# Side-chain substitutions in a nanobody against an ABM domain-containing protein

The site on this ABM domain-containing protein posed a problem of mixed chemistry. Acidic side chains, lysines and phenylalanines lay close together across a surface of helix, loop and strand, so a binder had to cover nonpolar groups while accommodating charges that water would otherwise solvate. All structures and binding outcomes described here were computed predictions, and none came from an experiment.

Target sequence: MAVKAYLQVTMVIPEKNRAAAAKVYTDYREPFLKTIPGAETKDLLIRDEDVQVLHGFDSVEHAKAYLDSEMFTQHVFPGLKPTWTADPEVRIYSVN

Starting nanobody (VHH, 123 residues): DVQLVESGGGLVQPGGSLRLSCAASGFAISDAVMSWFRQAPGKEREFIGAIKKISGSTYYADSEKGRFTISRDNSKNTLYLQMNSLRPEDTAVYYCAAIVLESFPRDRLKLYWGQGTLVTVSS

Predicted complex (target, then binder):
């Protein structure tokens, strides 16, 4: 197992909506790890200012493919949309 | 400005066919995940299907039984929904949607909706 890429999805989520956002994360964590090609890790990162879902992948290509996947586009992203106050910031990094 | 404009709705007899169009402006549809939804009166908005950005392959909701086909024409920046064997229960407002990666000032994913086009299936 080797994480070779990270996908960061960062969202400004007010305290009142944090429980709803955490539920979407929790509901899709295991399905992500079991079914998404190249998926290695998934973590929910929390600070006062924002929330980030950090996804570890075996390649940049698999990270990009996830953003195109049914799970993300039709379930995770729409499920999170009611919780944020600004459109999510998305970054993909390769691991050296 | 990003804009999605659906057209092609109208009144059609049961068993008939209709093709909906969604003309996009402000972005290239080849750079977005494009999808169709519908909303019948008094019901929640229902996913019909989508076309993937990278591969261009289509996928449909499990409830969809193969009567609808999604396609896109990147040169016309237009998404299509071909509906065959229409039934009264297909009566709804049909919406196209786009998930677009916008790079300025930061890489952000945005969900855009069209205003919808009404399809009425009635004898």
């Amino acid at each position: 197992m080797a994480v070779k890429a990270y996908l960061q999805v960062t969202m400004v989520i007010p305290e009142k909506n944090r429980a709803a956002a955490a539920k979407v994360y929790t509901d899709y964590r295991e399905p992500f790890l079991k079914t998404i090609p190249g998926a290695e890790t998934k973590d929910l990162l929390i600070r006062d200012e924002d929330v980030q879902v950090l996804h570890g992948f075996d390649s940049v290509e698999h990270a990009k493919a996830y953003l195109d996947s049914e799970m993300f586009t039709q379930h995770v992203f729409p499920g999170l949309k009611p919780t944020w106050t600004a459109d999510p910031e998305v970054r993909i990094y390769s691991v050296n | 400005d990003v804009q999605l404009v659906e057209s092609g709705g109208g009144l059609v007899q049961p068993g008939g066919s209709l093709r909906l169009s969604c003309a996009a402006s402000g972005f290239a549809i080849s750079d977005a995940v494009m999808s169709w939804f519908r909303q019948a009166p008094g019901k929640e908005r229902e996913f019909i299907g989508a076309i993937k950005k990278i591969s261009g392959s289509t996928y449909y909701a499990d409830s969809e039984k193969g009567r609808f086909t999604i396609s896109r024409d990147n040169s016309k920046n237009t998404l299509y929904l071909q509906m065959n064997s229409l039934r009264p229960e297909d009566t709804a407002v049909y919406y196209c949607a786009a998930i677009v990666l916008e790079s300025f000032p930061r890489d952000r994913l945005k969900l855009y909706w069209g205003q919808g086009t009404l399809v009425t299936v009635s004898s």

Residues were numbered sequentially along each chain, without an antibody numbering scheme. Each round compared one binder mutation with the incumbent, the best design up to that point.

## Round 1: Leu111Glu

Leu111Glu, in CDR3, greatly increased predicted affinity and became part of the incumbent. Leucine had rested against target Lys81, whereas glutamate formed a salt bridge with it and also touched target Phe77. Pairing the lysine's charge probably accounted for the gain, although contacts shifted elsewhere too: binder Ile54 met target Lys64, while binder Arg106 and Arg108 lost some packing.

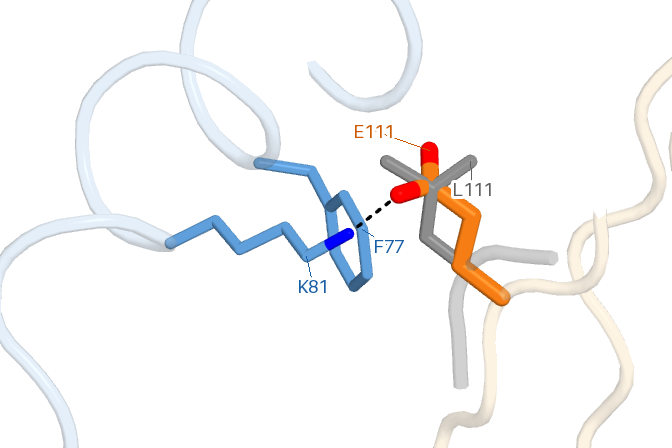
Leu111Glu, with the old side chain in gray, the new one in orange, and target Phe77 and Lys81 in blue. Each close-up shows one of several predicted models, with close polar atoms joined by dashes; only those that persist from model to model count as bonds in the text.

## Round 2: Lys52Ser

The CDR2 mutation Lys52Ser was expected to reduce affinity and was not kept. Lysine had lain against target Asp68, which serine scarcely reached. The loss of that packing, and perhaps of a positive charge near the acid, was the likely cost.

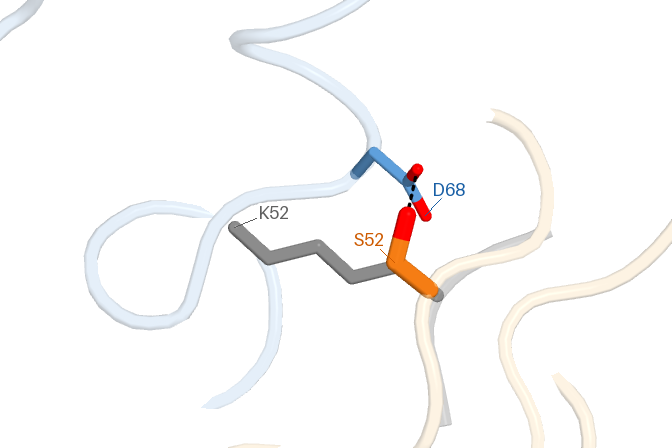
Lys52Ser beside target Asp68.

## Round 3: Lys53Arg

Predicted affinity increased with Lys53Arg, also in CDR2, and the mutation was carried forward. Lysine had engaged target Asp68 only through a backbone hydrogen bond. Arginine retained this, added packing and a salt bridge with Asp68, and hydrogen-bonded to the backbone of target Lys64. Its broad guanidinium group, which can donate hydrogen bonds in several directions, appeared well suited to linking these helical residues. Binder Tyr59 also gained contact with target Ser69.

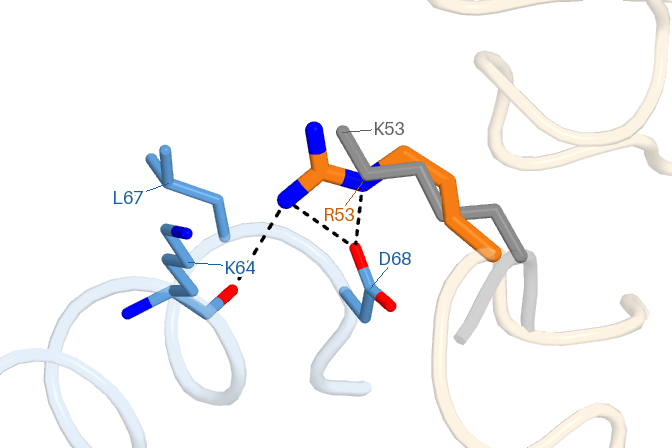
Lys53Arg with target Lys64, Leu67 and Asp68.

## Round 4: Glu111Arg

Glu111Arg decreased predicted affinity, so the incumbent kept its glutamate. Arginine still touched target Phe77 but could not pair with target Lys81, supporting the inference that this position benefited from a negative charge. The salt bridge between binder Arg106 and target Glu89 also disappeared, while binder Asp107 gained contact with target Arg91.

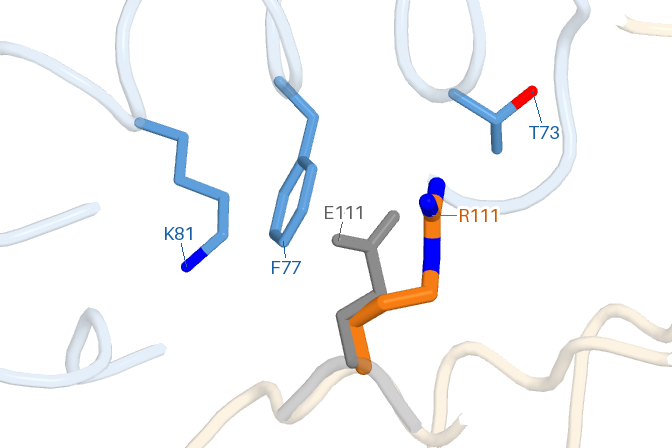
Glu111Arg near target Thr73, Phe77 and Lys81.

## Round 5: Lys110Asn

Lys110Asn, in CDR3, left predicted affinity about the same, and the incumbent stood. Lysine had made both packing contact and a salt bridge with target Asp87, whereas asparagine only grazed it. Binder Arg106 again lost its pairing with target Glu89. These ion pairs seemed to contribute little, as often happens where water competes for the charges.

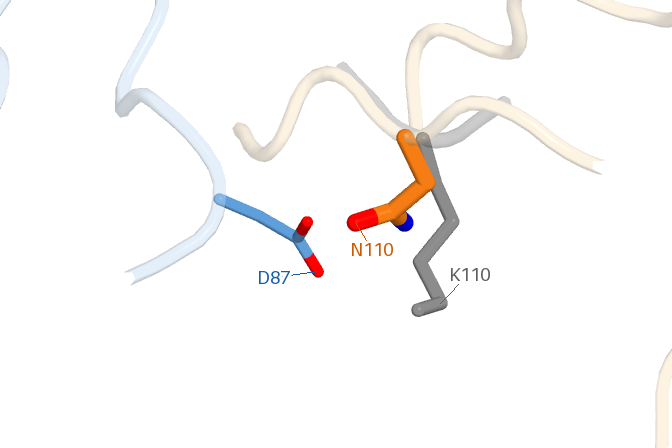
Lys110Asn beside target Asp87.

## Round 6: Tyr59Asp

A large decrease in predicted affinity followed the CDR2 mutation Tyr59Asp, which was discarded. Tyrosine had covered target Ser69, Glu70 and Gln74 and hydrogen-bonded to target Thr73. Aspartate gave up these contacts and placed a negative charge near Glu70, probably compounding lost packing with repulsion.

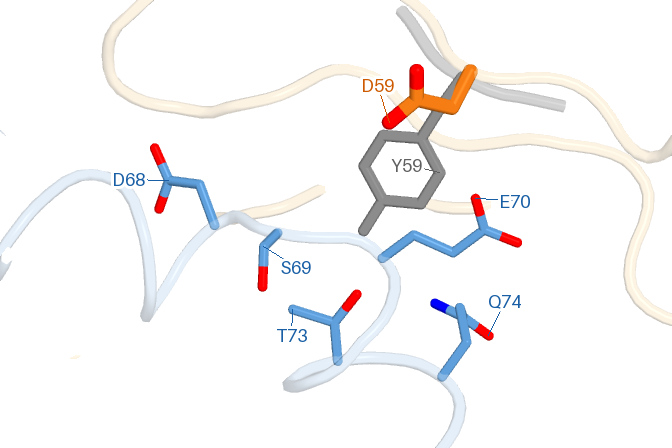
Tyr59Asp with target Asp68, Ser69, Glu70, Thr73 and Gln74.

## Round 7: Arg53Gln

Arg53Gln was expected to reduce affinity, and arginine stayed. Glutamine preserved the backbone hydrogen bond and packing with target Asp68, but lost the salt bridge and the bond to the backbone of target Lys64. A shorter, neutral amide apparently could not replace the guanidinium group.

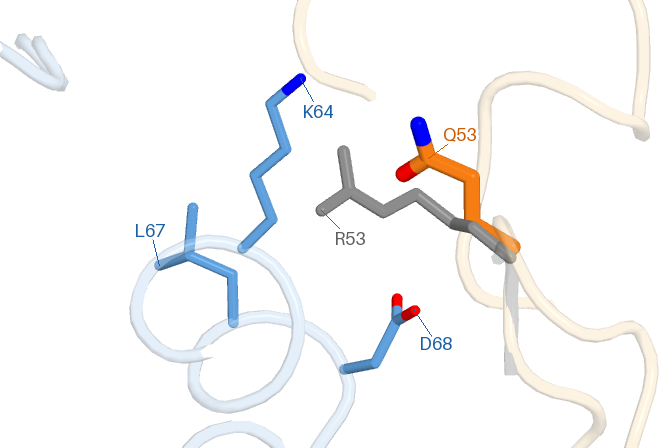
Arg53Gln near target Lys64, Leu67 and Asp68.

## Round 8: Asp107Leu

With Asp107Leu, in CDR3, predicted affinity was essentially unchanged, and the mutation was not adopted. Both residues formed a main-chain hydrogen bond with the backbone of target Val90, in a strand. Leucine added side-chain contact with Val90, and binder Arg106 and Arg108 regained some packing, without evident benefit. The position seemed to act mainly through its backbone.

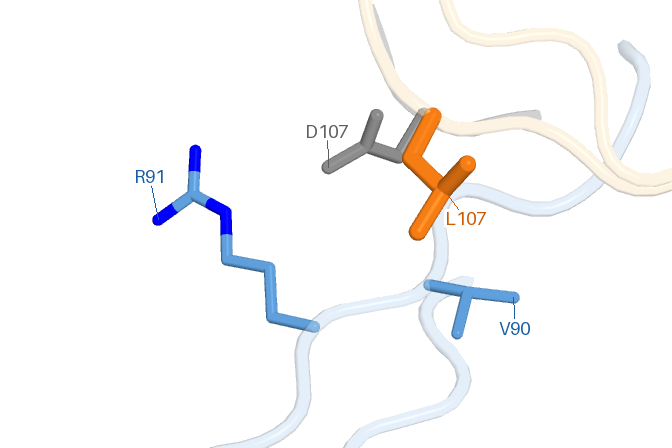
Asp107Leu beside target Val90 and Arg91.

## Round 9: Arg106Leu

The CDR3 mutation Arg106Leu made no appreciable difference to predicted affinity, leaving the incumbent in place. Arginine's salt bridge with target Glu89 vanished, leucine found no lasting partner, and binder Arg108 also lost contact with Glu89. As in round 5, the pairing with this acid appeared dispensable.

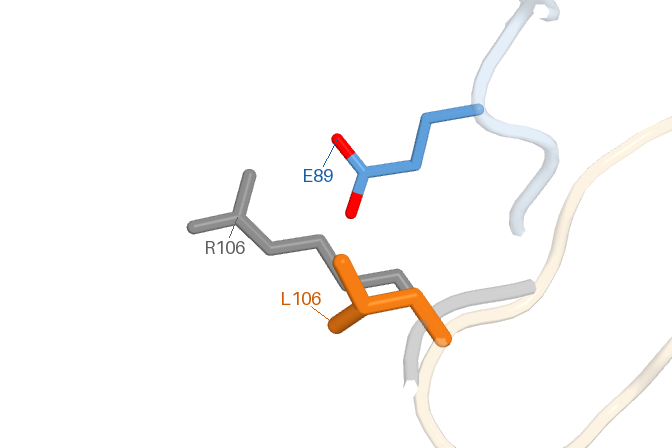
Arg106Leu with target Glu89.

## Round 10: Leu109Val

Leu109Val, in CDR3, was expected neither to enhance nor to reduce affinity appreciably, and leucine was retained. The smaller valine lost contact with target Phe72 but still met target Phe77 and Val90 and kept the backbone hydrogen bond with target Pro88. Elsewhere, binder Leu101 reached target Leu67, while binder Arg106 and Lys110 lost their salt bridges. The remaining nonpolar contacts may have sufficed, or the new one may have compensated.

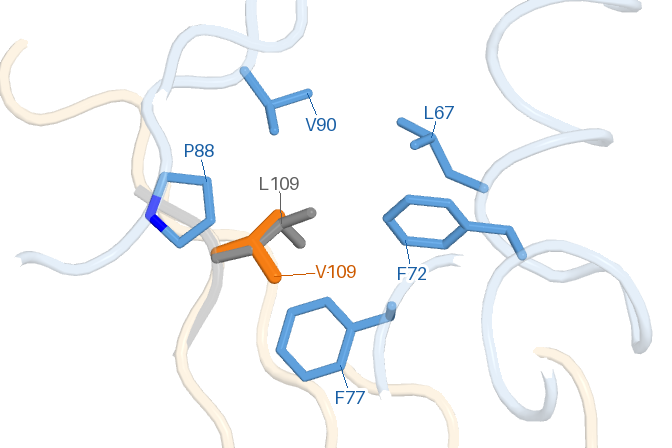
Leu109Val among target Leu67, Phe72, Phe77, Pro88 and Val90.

## Round 11: Tyr59Phe

Tyr59Phe increased predicted affinity and entered the incumbent. Without its hydroxyl, the ring stayed against target Ser69 and Glu70 but lost the hydrogen bond to target Thr73 and the contact with target Gln74. Binder Arg106 also lost its salt bridge. The contacts, showing only losses, did not explain the gain. One possibility was that the hydroxyl's hydrogen bond had not repaid the cost of removing it from water.

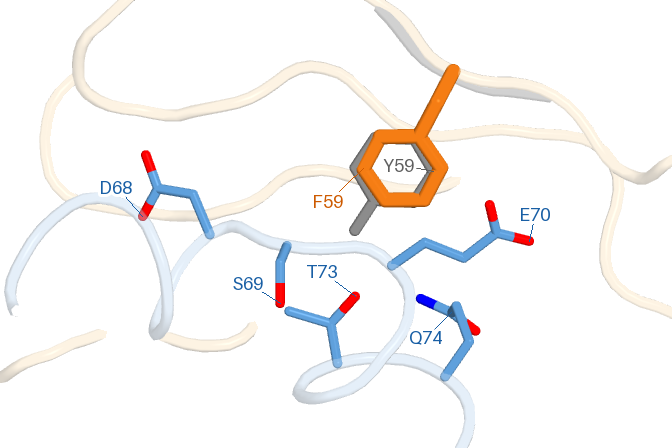
Tyr59Phe with target Asp68, Ser69, Glu70, Thr73 and Gln74.

## Round 12: Lys52Tyr

Predicted affinity decreased sharply with Lys52Tyr, and the mutation was dropped. Lysine had rested against target Asp68, but the tyrosine variant could not be placed reliably on the target, so its contacts were unknown. A bulky, rigid ring may have fitted poorly where a flexible chain had lain, though this remained conjecture.

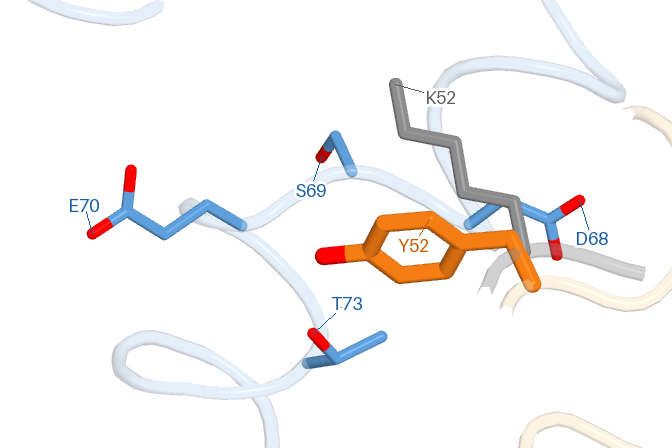
Lys52Tyr with target Asp68, Ser69, Glu70 and Thr73.

## Round 13: Arg108Trp

Arg108Trp, in CDR3, was expected to reduce affinity and was set aside. Arginine had hydrogen-bonded to the backbone of target Asp87 and lain along both Asp87 and target Glu89. Tryptophan only brushed these residues and the intervening Pro88. This acidic stretch probably suited a flexible, cationic donor better than a large aromatic ring.

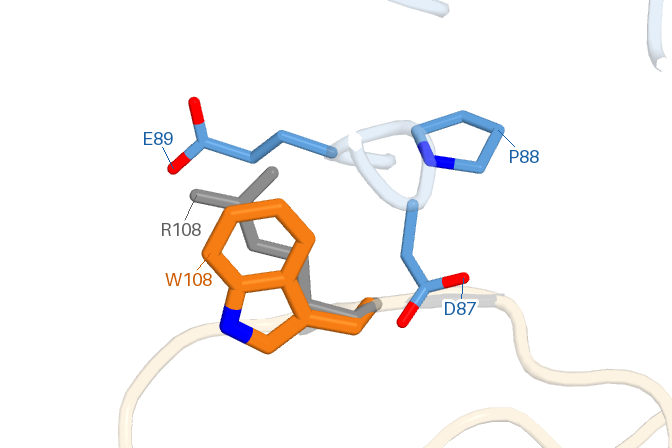
Arg108Trp beside target Asp87, Pro88 and Glu89.

## Round 14: Arg53His

Arg53His greatly decreased predicted affinity, and the incumbent was unchanged. Histidine kept the packing and backbone hydrogen bond with target Asp68, but replaced the salt bridge with a side-chain hydrogen bond and no longer bonded to target Lys64. These losses were consistent with a decrease, but did not explain why it was larger than with glutamine.

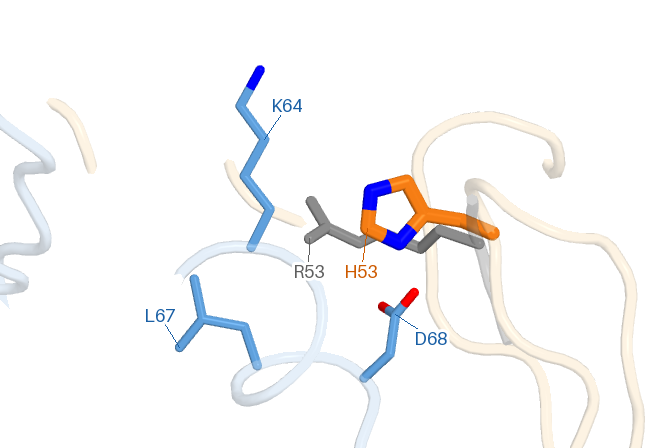
Arg53His near target Lys64, Leu67 and Asp68.

## Round 15: Arg53Ser

With Arg53Ser, predicted affinity decreased, so arginine remained. Serine hydrogen-bonded to target Asp68 through both backbone and side chain, but lacked arginine's packing, salt bridge and reach to target Lys64. Binder Ile54 gained contact with Asp68, and binder Phe59 lost contact with target Ser69. Hydrogen bonding to the acid seemed an incomplete substitute for the longer, charged side chain.

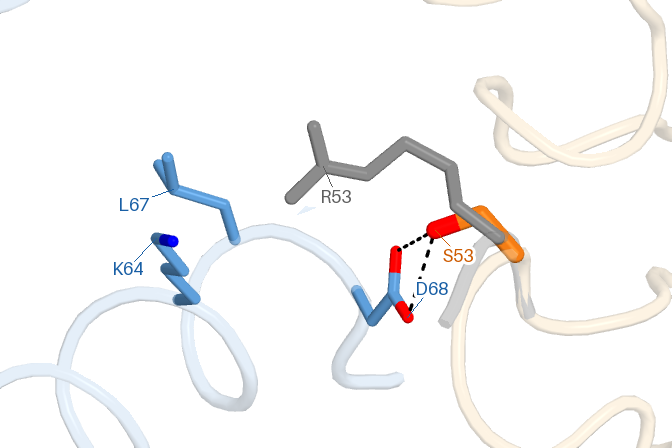
Arg53Ser with target Lys64, Leu67 and Asp68.

## Round 16: Arg53Lys

Arg53Lys, which restored the starting residue, was expected to reduce affinity and was not kept. In this background lysine reproduced arginine's contacts with target Asp68, including the salt bridge, but not its hydrogen bond to the backbone of target Lys64. Positive charge alone therefore appeared insufficient. Other shifts may have contributed: binder Phe59 lost contact with target Ser69, and binder Arg106 paired again with target Glu89 while nearing the like charge of target Arg91.

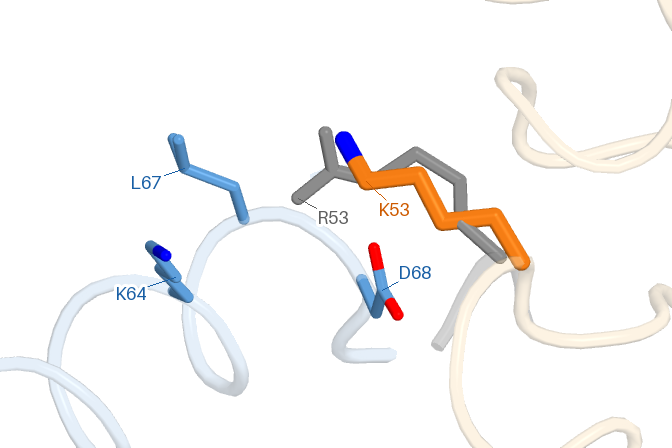
Arg53Lys beside target Lys64, Leu67 and Asp68.

## Lys53Arg + Tyr59Phe + Leu111Glu

The best design overall carried Lys53Arg + Tyr59Phe + Leu111Glu. Its predicted affinity was far higher than that of the starting nanobody, and its interface was modelled with confidence.

Final sequence: DVQLVESGGGLVQPGGSLRLSCAASGFAISDAVMSWFRQAPGKEREFIGAIKRISGSTFYADSEKGRFTISRDNSKNTLYLQMNSLRPEDTAVYYCAAIVLESFPRDRLKEYWGQGTLVTVSS

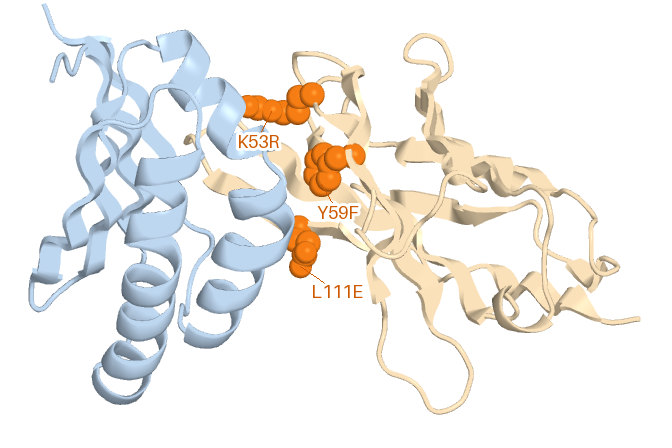
The final complex, with the target in pale blue, the binder in pale orange, and side chains that differ from the start as orange spheres.

In CDR2, the predictions favored arginine at binder position 53, the only residue tried there that engaged both target Asp68 and the backbone of target Lys64. They preferred lysine to serine or tyrosine at position 52, and an aromatic ring at position 59, best without a hydroxyl, against target Ser69 and Glu70.

In CDR3, they favored glutamate at position 111 opposite target Lys81, and arginine at position 108 along target Asp87 and Glu89. Either leucine or valine served at position 109 against target Phe77 and Val90, while positions 106, 107 and 110 tolerated the mutations tried. Binder Val33, Phe47, Ile54 and Ile99 supplied further packing but were never varied. The changes that the predictions argued against were any tested replacement of binder Arg53, an acid at position 59 beside target Glu70, a positive charge at position 111, and bulky aromatic rings at positions 52 and 108.